Side-chain swaps in a minibinder against a Tubulin/FtsZ GTPase domain-containing protein from Arcobacteraceae

A binder for this target has to satisfy two kinds of surface at once. Part of the site is greasy and aromatic and calls for snug, water-excluding contact. Around it lie acidic side chains and loops with exposed backbone, which call for charge and hydrogen bonds. Structures and outcomes alike are computed here: they are what a structure prediction model expects, and real binding may differ.

Target sequence, possibly one domain of a longer protein: MKKITILALGGAGANFLNSFEKEFKKDSLGIAFNLLHLEEKSFNKSNLEKSLKGSSKVFVLFGIGSNSKLSMVLSDILNKEAYLSNYIIIKPFAFEDDEKLKLFEDINEKLNNMVKNIQIIDCDEISSNNLDENISISKIFLNIDKYIFEQILEKTS

Starting minibinder, 67 residues: MPSEDDYGLNEEDKELFEEFAEIVEEMSGKSILRMLYKIAANKSPSDEEKVLVKSAIFYLKNQGFLY

The predicted pose of the binder on its target:
Amino acid sequence: MKKITILALGGAGANFLNSFEKEFKKDSLGIAFNLLHLEEKSFNKSNLEKSLKGSSKVFVLFGIGSNSKLSMVLSDILNKEAYLSNYIIIKPFAFEDDEKLKLFEDINEKLNNMVKNIQIIDCDEISSNNLDENISISKIFLNIDKYIFEQILEKTS
Amino acid sequence: MPSEDDYGLNEEDKELFEEFAEIVEEMSGKSILRMLYKIAANKSPSDEEKVLVKSAIFYLKNQGFLY
Repeated sequence: MKKITILALGGAGANFLNSFEKEFKKDSLGIAFNLLHLEEKSFNKSNLEKSLKGSSKVFVLFGIGSNSKLSMVLSDILNKEAYLSNYIIIKPFAFEDDEKLKLFEDINEKLNNMVKNIQIIDCDEISSNNLDENISISKIFLNIDKYIFEQILEKTS
Repeated sequence: MPSEDDYGLNEEDKELFEEFAEIVEEMSGKSILRMLYKIAANKSPSDEEKVLVKSAIFYLKNQGFLY
């Protein structure tokens, strides 16, 4: 069975895993997903390296915040061990603080110099595609995470 | 730090935040986002609009939707 590791960083990562952990564990997928939630304050490189062993592909998923810089530490580790990695960065909404939007641009620029495969999740675009005028705010955010889940599955098949 | 940080609301901001929270519980998700986009596009937002956006962002972070 193919092993794929998902490194979900910070609050966005935790939320994503809480929403889709059961879906990732379905036997019908034919993939052994290794789901790890990481935060900078508790990060342990040795434990991560042990958990990565045997992974045929590694996804790194995060939104912009205090744990965003961990993404660059992870790129050094994954590149040194020659893992095939895909980065998924959740771009802040256009209505969020300019400082957060600038941090996104900084992180995105730096990661593009360090990794080959980056996908940007455009929250503005995904949220605008809902046709239900009565959709709840929680369902809008769930649909963003659902899109991410579908993208991961597509890139593993 | 974003999930643990609180920008600290003064008493007037807290009253607006509580009023906003009651309003959004009755609004659709699309209406909430339209309001946020509209104010964010305003080049000269009023003091009330500035507090409203700050309160909305804080509310969404507190609900776990933003980080």

On the target, F93, F95, I137, I140 and F141 form the greasy part. D124, D132 and E133 supply negative charge, and the glycine-rich stretches around G11 and G63 expose backbone. The starting binder meets this surface mainly with helix 2. There L33, L36, Y37 and A40 all touch F95, while K30 and R34 form salt bridges with E133. S28 and G29, just before and at the start of that helix, hydrogen-bond near E133 and I135. I57 on helix 3 adds to the cover over F95, and the tail residues F65, L66 and Y67 reach I137, F141 and the G11 loop. This design is the first reference.

Trial 1 combines three swaps on helix 2: G to S at position 29, R to Y at position 34 and L to M at position 36. The result is a far poorer predicted binder than the reference, which stays in place. In the reference, G29 pairs backbone to backbone with I135, R34 forms a salt bridge with E133, and L36 lies against F95. The model finds no reliable placement for the variant, so its new contacts cannot be read. Tyrosine has no positive charge to offer E133, which may contribute, but the three effects cannot be separated.

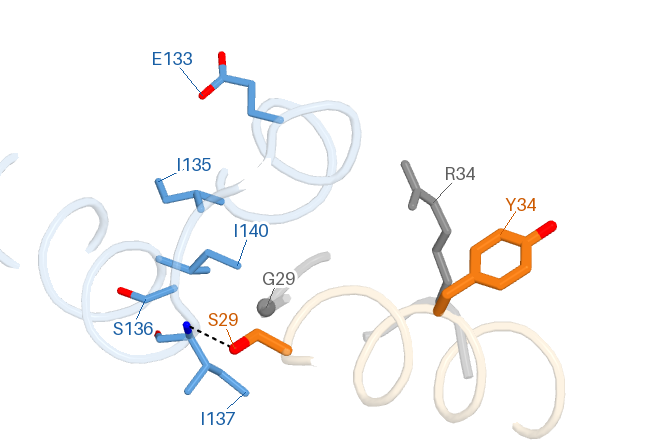
G to S at position 29 and R to Y at position 34, with the old side chains in gray, the new ones in orange and target residues E133, I135, S136, I137 and I140 in blue. Here and below, any dashes link polar atoms that lie close in one sampled model; a bond that most other predictions lack is treated as absent in the text.

Trial 2 makes one swap in the tail, F to L at position 65, and is about as good a predicted binder as the reference, which is kept. F65 touches I137, S138 and F141; L65 keeps the last two. Elsewhere, L60 gains contact with F141 and Y67 with N15. Leucine is also greasy, which probably lets it stand in for phenylalanine here.

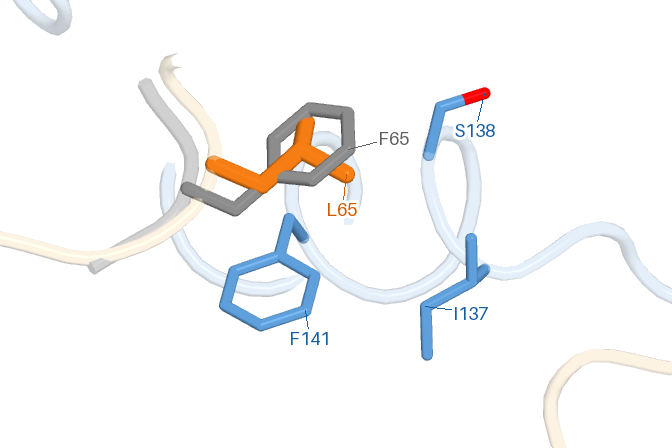
F to L at position 65, near target residues I137, S138 and F141.

Trial 3 brings together Y to R at position 37 on helix 2, V to R at position 53 on helix 3 and Y to D at position 67 in the tail. It is a better predicted binder, and all three swaps are carried forward in the new reference. Y37 touched F95 and D124 and hydrogen-bonded to D124; R37 forms a salt bridge with D124 and a hydrogen bond to S127. V53 had no lasting contact, whereas the R53 side chain bonds to the backbone of F95. D67 keeps its own backbone's bond to K100 and adds side-chain bonds to the backbone of G11 and A12. The added polar contacts plausibly help as a group, though no single swap can claim the gain.

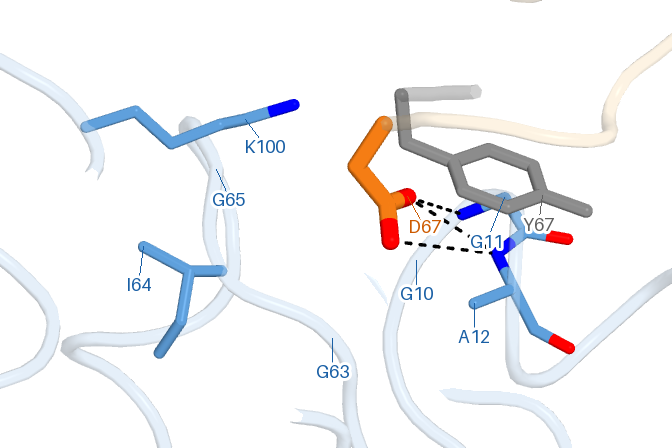
Y to D at position 67, near target residues G10, G11, A12, G63, I64, G65 and K100.

In trial 4, L becomes Q at position 33 on helix 2, and the variant is a poorer predicted binder than the reference, which remains. L33 is buried among F93, F95, I137 and I140. Q33 gives up all four and hydrogen-bonds to S127 instead, while R37 loses its own bond to S127 and K30 its salt bridge with E133. The likely reason is that a polar side chain is a poor match for this greasy pocket.

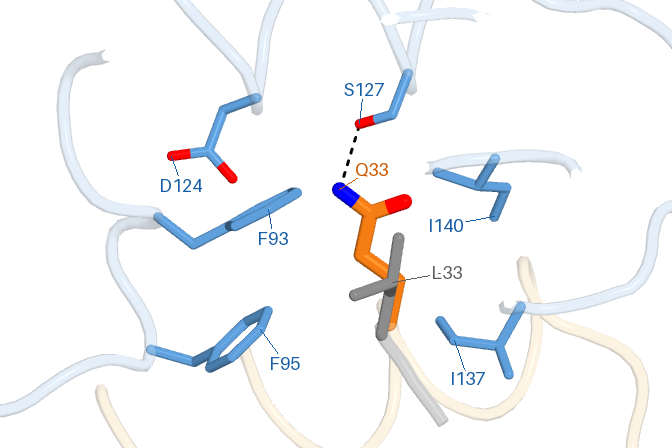
L to Q at position 33, near target residues F93, F95, D124, S127, I137 and I140.

Trial 5 swaps I to W at position 57 on helix 3, and is a far poorer predicted binder; the reference stands. I57 makes only light contact with F95, and W57 makes equally light contact with E96 instead. A new bond from the backbone of G64 to N15 does not make up the difference. Tryptophan's bulk may be hard to accommodate here, but the small change in contacts does not explain so large a loss.

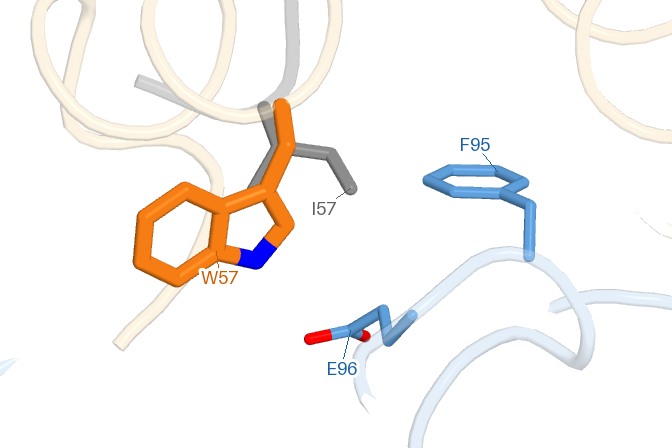
I to W at position 57, near target residues F95 and E96.

Trial 6 joins L to Q at position 36 on helix 2, R to L at position 53 on helix 3 and G to L at position 64 in the tail loop. This makes a far poorer predicted binder, and the reference does not change. Before the swaps, L36 covers F95, R53 bonds to the backbone of F95, and G64 lies lightly against G11 and N15. No trustworthy pose emerges for the variant. Leucine at position 53 cannot make arginine's hydrogen bond, one possible factor among three.

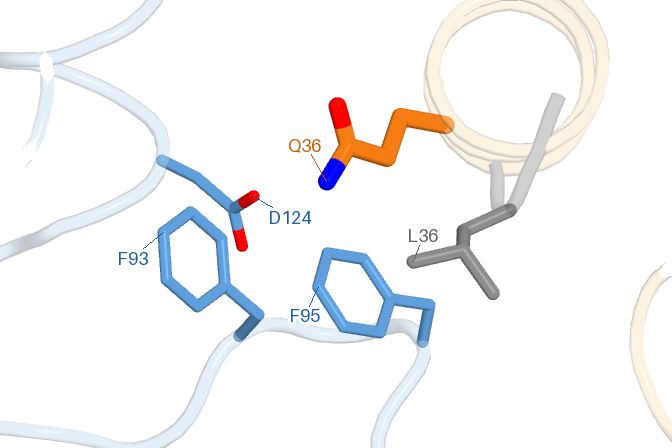
L to Q at position 36, with the variant laid onto the earlier design's pose, near target residues F93, F95 and D124.

Trial 7 pairs two helix 2 swaps, L to M at position 36 and A to Y at position 40, with L to F at position 66 in the tail. Predicted binding is far poorer, so the reference is retained. M36 and Y40 both still touch F95. F66, however, leaves F93, E96 and F141 for G11 and N15, and R53 loses its bond to the backbone of F95. The added aromatic bulk may push the tail out of place, though the trial cannot say which swap does the harm.

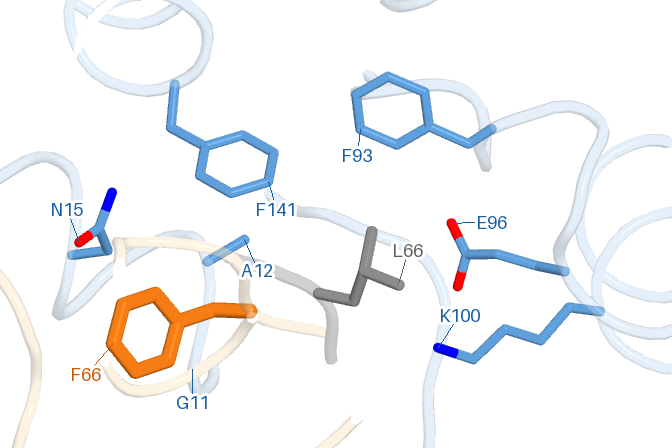
L to F at position 66, near target residues G11, A12, N15, F93, E96, K100 and F141.

Trial 8 consists of P to A at position 2, D to E at position 13 and L to A at position 36, and is a poorer predicted binder than the reference, which holds. Positions 2 and 13 have no lasting contact with the target before or after. A36 still touches F95, but I32 loses its contact with I137. Alanine is smaller than leucine and probably covers F95 less well, although three swaps were made together.

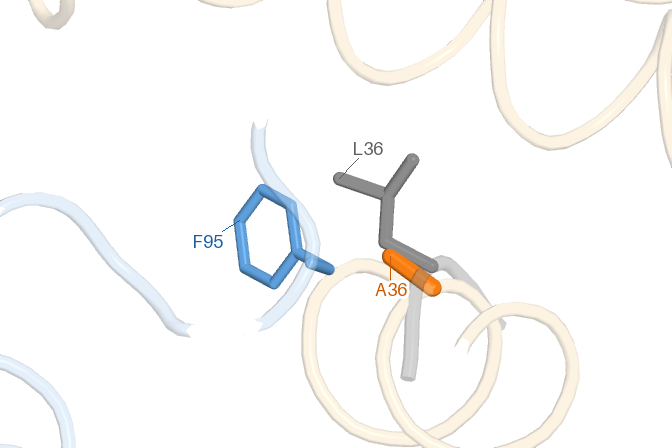
L to A at position 36, near target residue F95.

Trial 9 changes L to W at position 33 and A to H at position 40, both on helix 2, and F to D at position 65 in the tail. The variant is a far poorer predicted binder, leaving the reference as it was. All three original residues sit on greasy surface: L33 among F93, F95, I137 and I140, A40 on F95, and F65 against I137, S138 and F141. The model cannot place the variant with confidence. A charged aspartate beside I137 and F141 is one plausible problem, but not an isolated one.

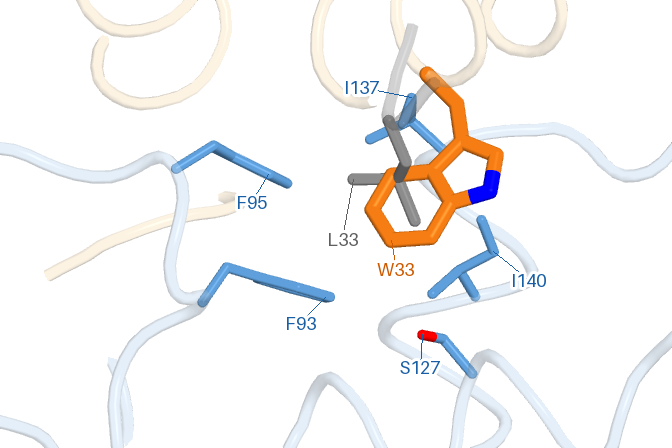
L to W at position 33, near target residues F93, F95, S127, I137 and I140.

Trial 10 places three swaps along helix 2, G to W at position 29, L to G at position 36 and A to F at position 40, and its predicted binding is far poorer. The reference is unchanged. G29 holds I135 through its backbone, while L36 and A40 touch F95. The variant has no dependable pose to compare. Glycine at position 36 has no side chain to cover F95, which may be part of the trouble.

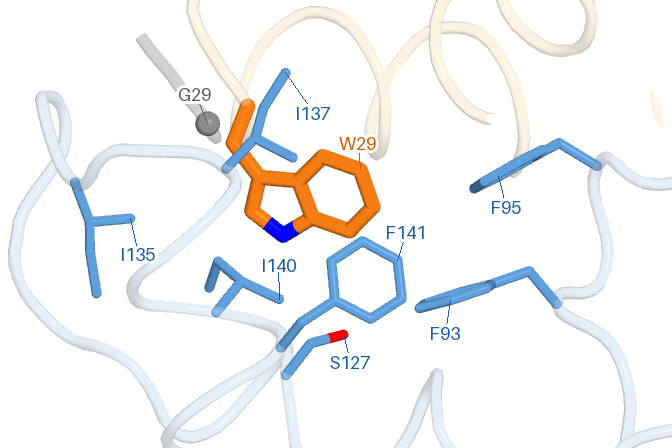
G to W at position 29, near target residues F93, F95, S127, I135, I137, I140 and F141.

Trial 11 takes K to H at position 30 and L to A at position 33 on helix 2, with L to P at position 66 in the tail. Again the variant is a far poorer predicted binder, and the reference carries on. K30 forms a salt bridge with E133 and bonds to the backbone of N130, L33 fills the greasy pocket, and L66 touches F93, E96 and F141. What replaces these contacts is unclear, because the predicted pose is unreliable. Alanine is probably too small to fill leucine's place at position 33, but the shares of blame stay unknown.

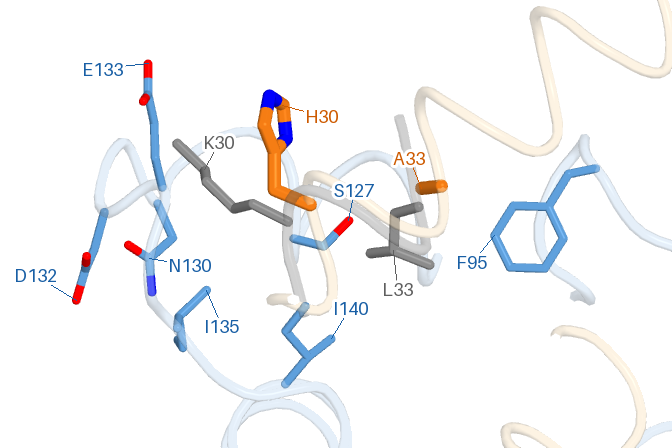
K to H at position 30 and L to A at position 33, near target residues F95, S127, N130, D132, E133, I135 and I140.

Trial 12 makes a single tail swap, L to I at position 66, and is a better predicted binder; I66 joins the reference. Both side chains touch F93, E96 and F141, and L60 on helix 3 gains contact with F141. Isoleucine is as greasy as leucine but differently shaped, so a closer fit is possible. The contacts alone do not settle the matter.

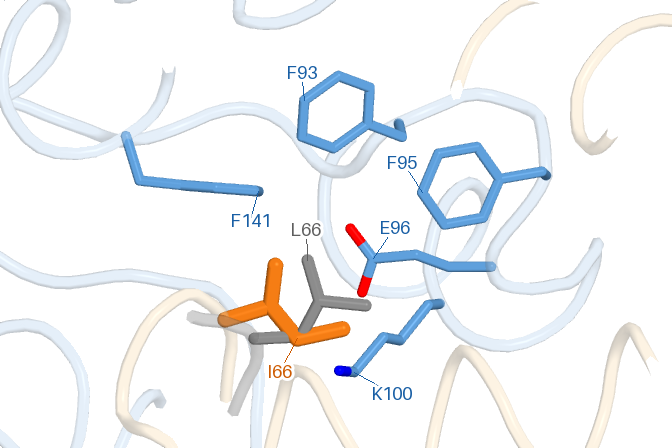
L to I at position 66, near target residues F93, F95, E96, K100 and F141.

Trial 13 tests L to A at position 36 by itself. It is a poorer predicted binder than the reference, which stays. A36 still reaches F95, but V24 and I32 lose I137, and D67 loses its bond to the backbone of G63. Y59, L60 and F65 pick up I137 without restoring the balance. The smaller side chain likely leaves F95 less covered, and this swap alone is enough for a loss like that of trial 8.

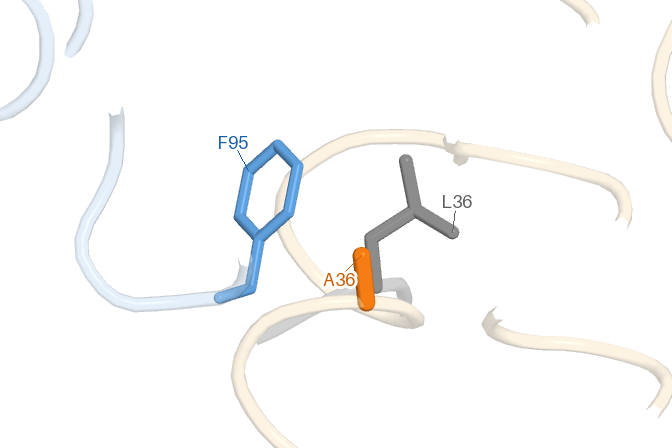
L to A at position 36 as a lone swap, near target residue F95.

Trial 14 puts K in place of L at position 36, and the variant is a far poorer predicted binder; the reference is kept. L36 lies against F95, and no confident placement is found for K36. A positive charge in a spot that serves greasy contact is the probable cause.

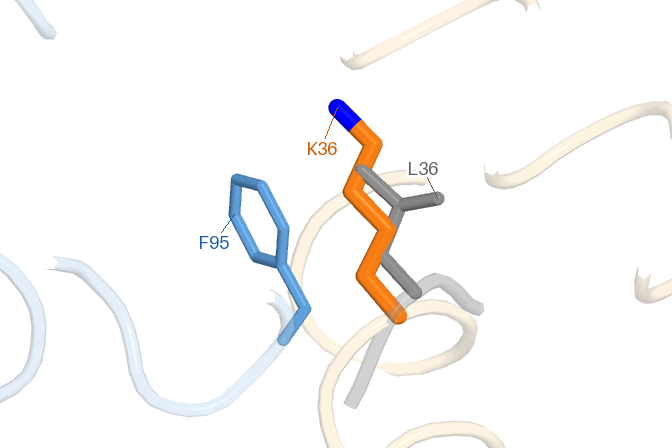
L to K at position 36, near target residue F95.

Trial 15 unites L to M at position 33 on helix 2 with G to W at position 64 and I to L at position 66 in the tail. It is a far poorer predicted binder, so the reference remains. M33 keeps F93, F95 and I137 but loses I140. W64 touches N15 and F141, and its backbone bonds to N15, while L66 loses its target contacts altogether and F65 shifts from S138 and F141 to G11. Since leucine at position 66 held its contacts in earlier designs, the bulky W64 may be what displaces the tail.

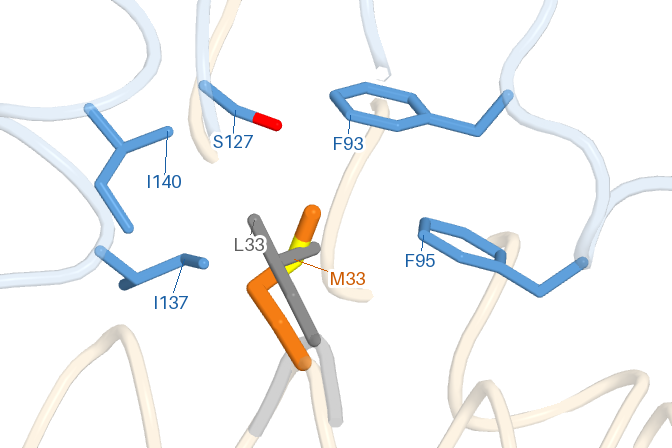
L to M at position 33, near target residues F93, F95, S127, I137 and I140.

Trial 16 replaces R with L at position 37 on helix 2 and is about as good a predicted binder as the reference, which is not replaced. R37 holds D124 through charge and hydrogen bonds and also bonds to S127. L37 drops all of that and touches A94 and F95, while the K30 side chain gains a bond to the backbone of S128. Greasy contact seems to make up for the lost polar contact.

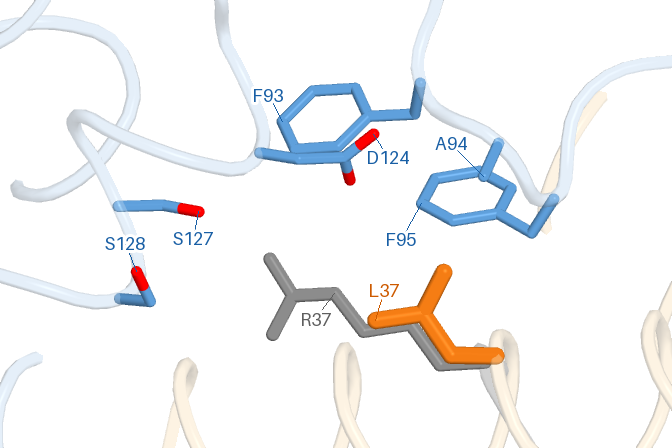
R to L at position 37, near target residues F93, A94, F95, D124, S127 and S128.

Trial 17 swaps I to E at position 23 on helix 1 and is a predicted binder on a par with the reference, which is retained. Neither side chain has a lasting target contact. Elsewhere, R53 gains a salt bridge with D97, while V24 loses I137 and L60 loses F141. Gains and losses may roughly cancel.

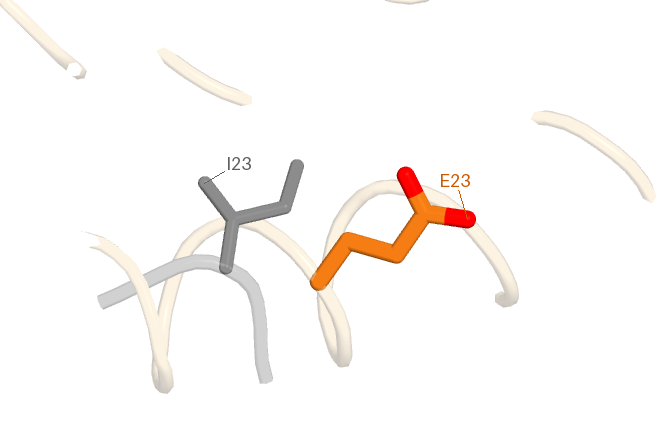
I to E at position 23, where no target residue is close enough to be drawn.

Trial 18 exchanges S for V at position 28, in the loop before helix 2, and is a far poorer predicted binder; the reference stands. The S28 side chain hydrogen-bonds to the backbone of E133 and touches N134. V28 keeps only N134, and V24 loses I137. Valine's side chain cannot hydrogen-bond, which is the likely reason for the loss.

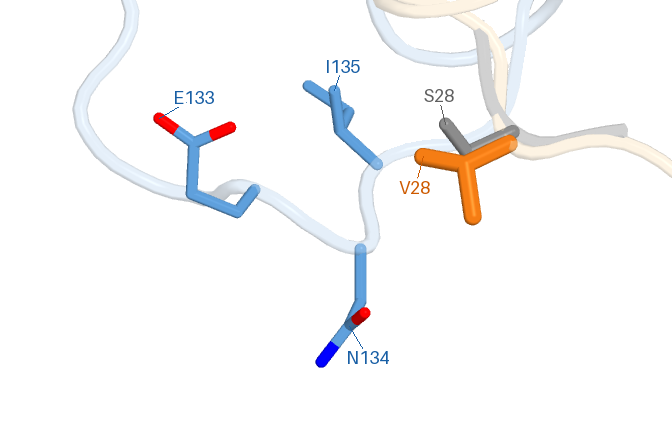
S to V at position 28, near target residues E133, N134 and I135.

The best design overall is therefore the one from trial 12. It differs from the start by R37, R53, I66 and D67, and is a far better predicted binder than the starting design.

Final sequence: MPSEDDYGLNEEDKELFEEFAEIVEEMSGKSILRMLRKIAANKSPSDEEKVLRKSAIFYLKNQGFID

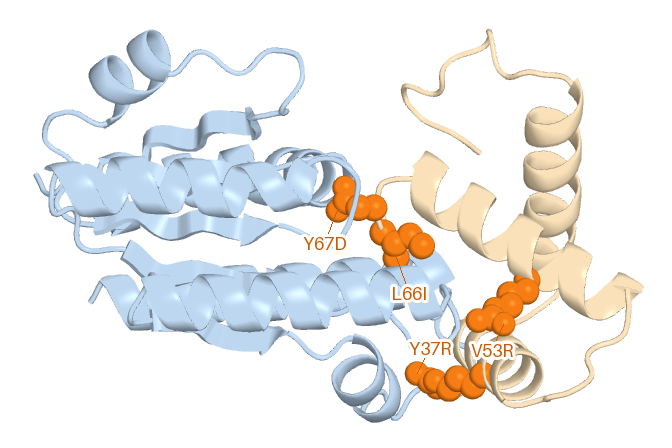
The whole final complex, with the target in pale blue, the binder in pale orange and the side chains that differ from the start as orange spheres.

What this target wants, as far as the predictions favor anything, is a greasy core with polar contacts around it. Helix 2 carries most of the interface. Position 36 needs leucine against F95: alanine alone costs predicted binding, lysine alone costs far more, and methionine, glutamine and glycine appear only in poor combinations. Position 33 needs a greasy side chain among F93, F95, I137 and I140. Glutamine fails there alone, and leucine is the safest choice, since alanine, methionine and tryptophan were tried only in company. Small alanine at position 40 is worth keeping, though its larger replacements were never tested singly.

Around that core, serine at position 28 should stay for its bond to the backbone of E133. K30 and R34 suit the negative charge of E133, and G29 pairs with I135, but the evidence at these three positions comes only from combined swaps. Position 37 is tolerant, accepting arginine beside D124 or leucine against F95. Arginine at position 53 and aspartate at position 67 offer side-chain bonds to exposed target backbone, with their separate worth unproven.

On helix 3, isoleucine at position 57 is preferred to tryptophan. In the tail, position 65 accepts phenylalanine or leucine, and position 66 favors isoleucine. Glycine at position 64 is best left alone, with the caution that leucine and tryptophan there were tested only alongside other swaps. The main things to avoid are polar or charged side chains in the greasy core, undersized ones against F95, and the loss of the hydrogen bond at position 28.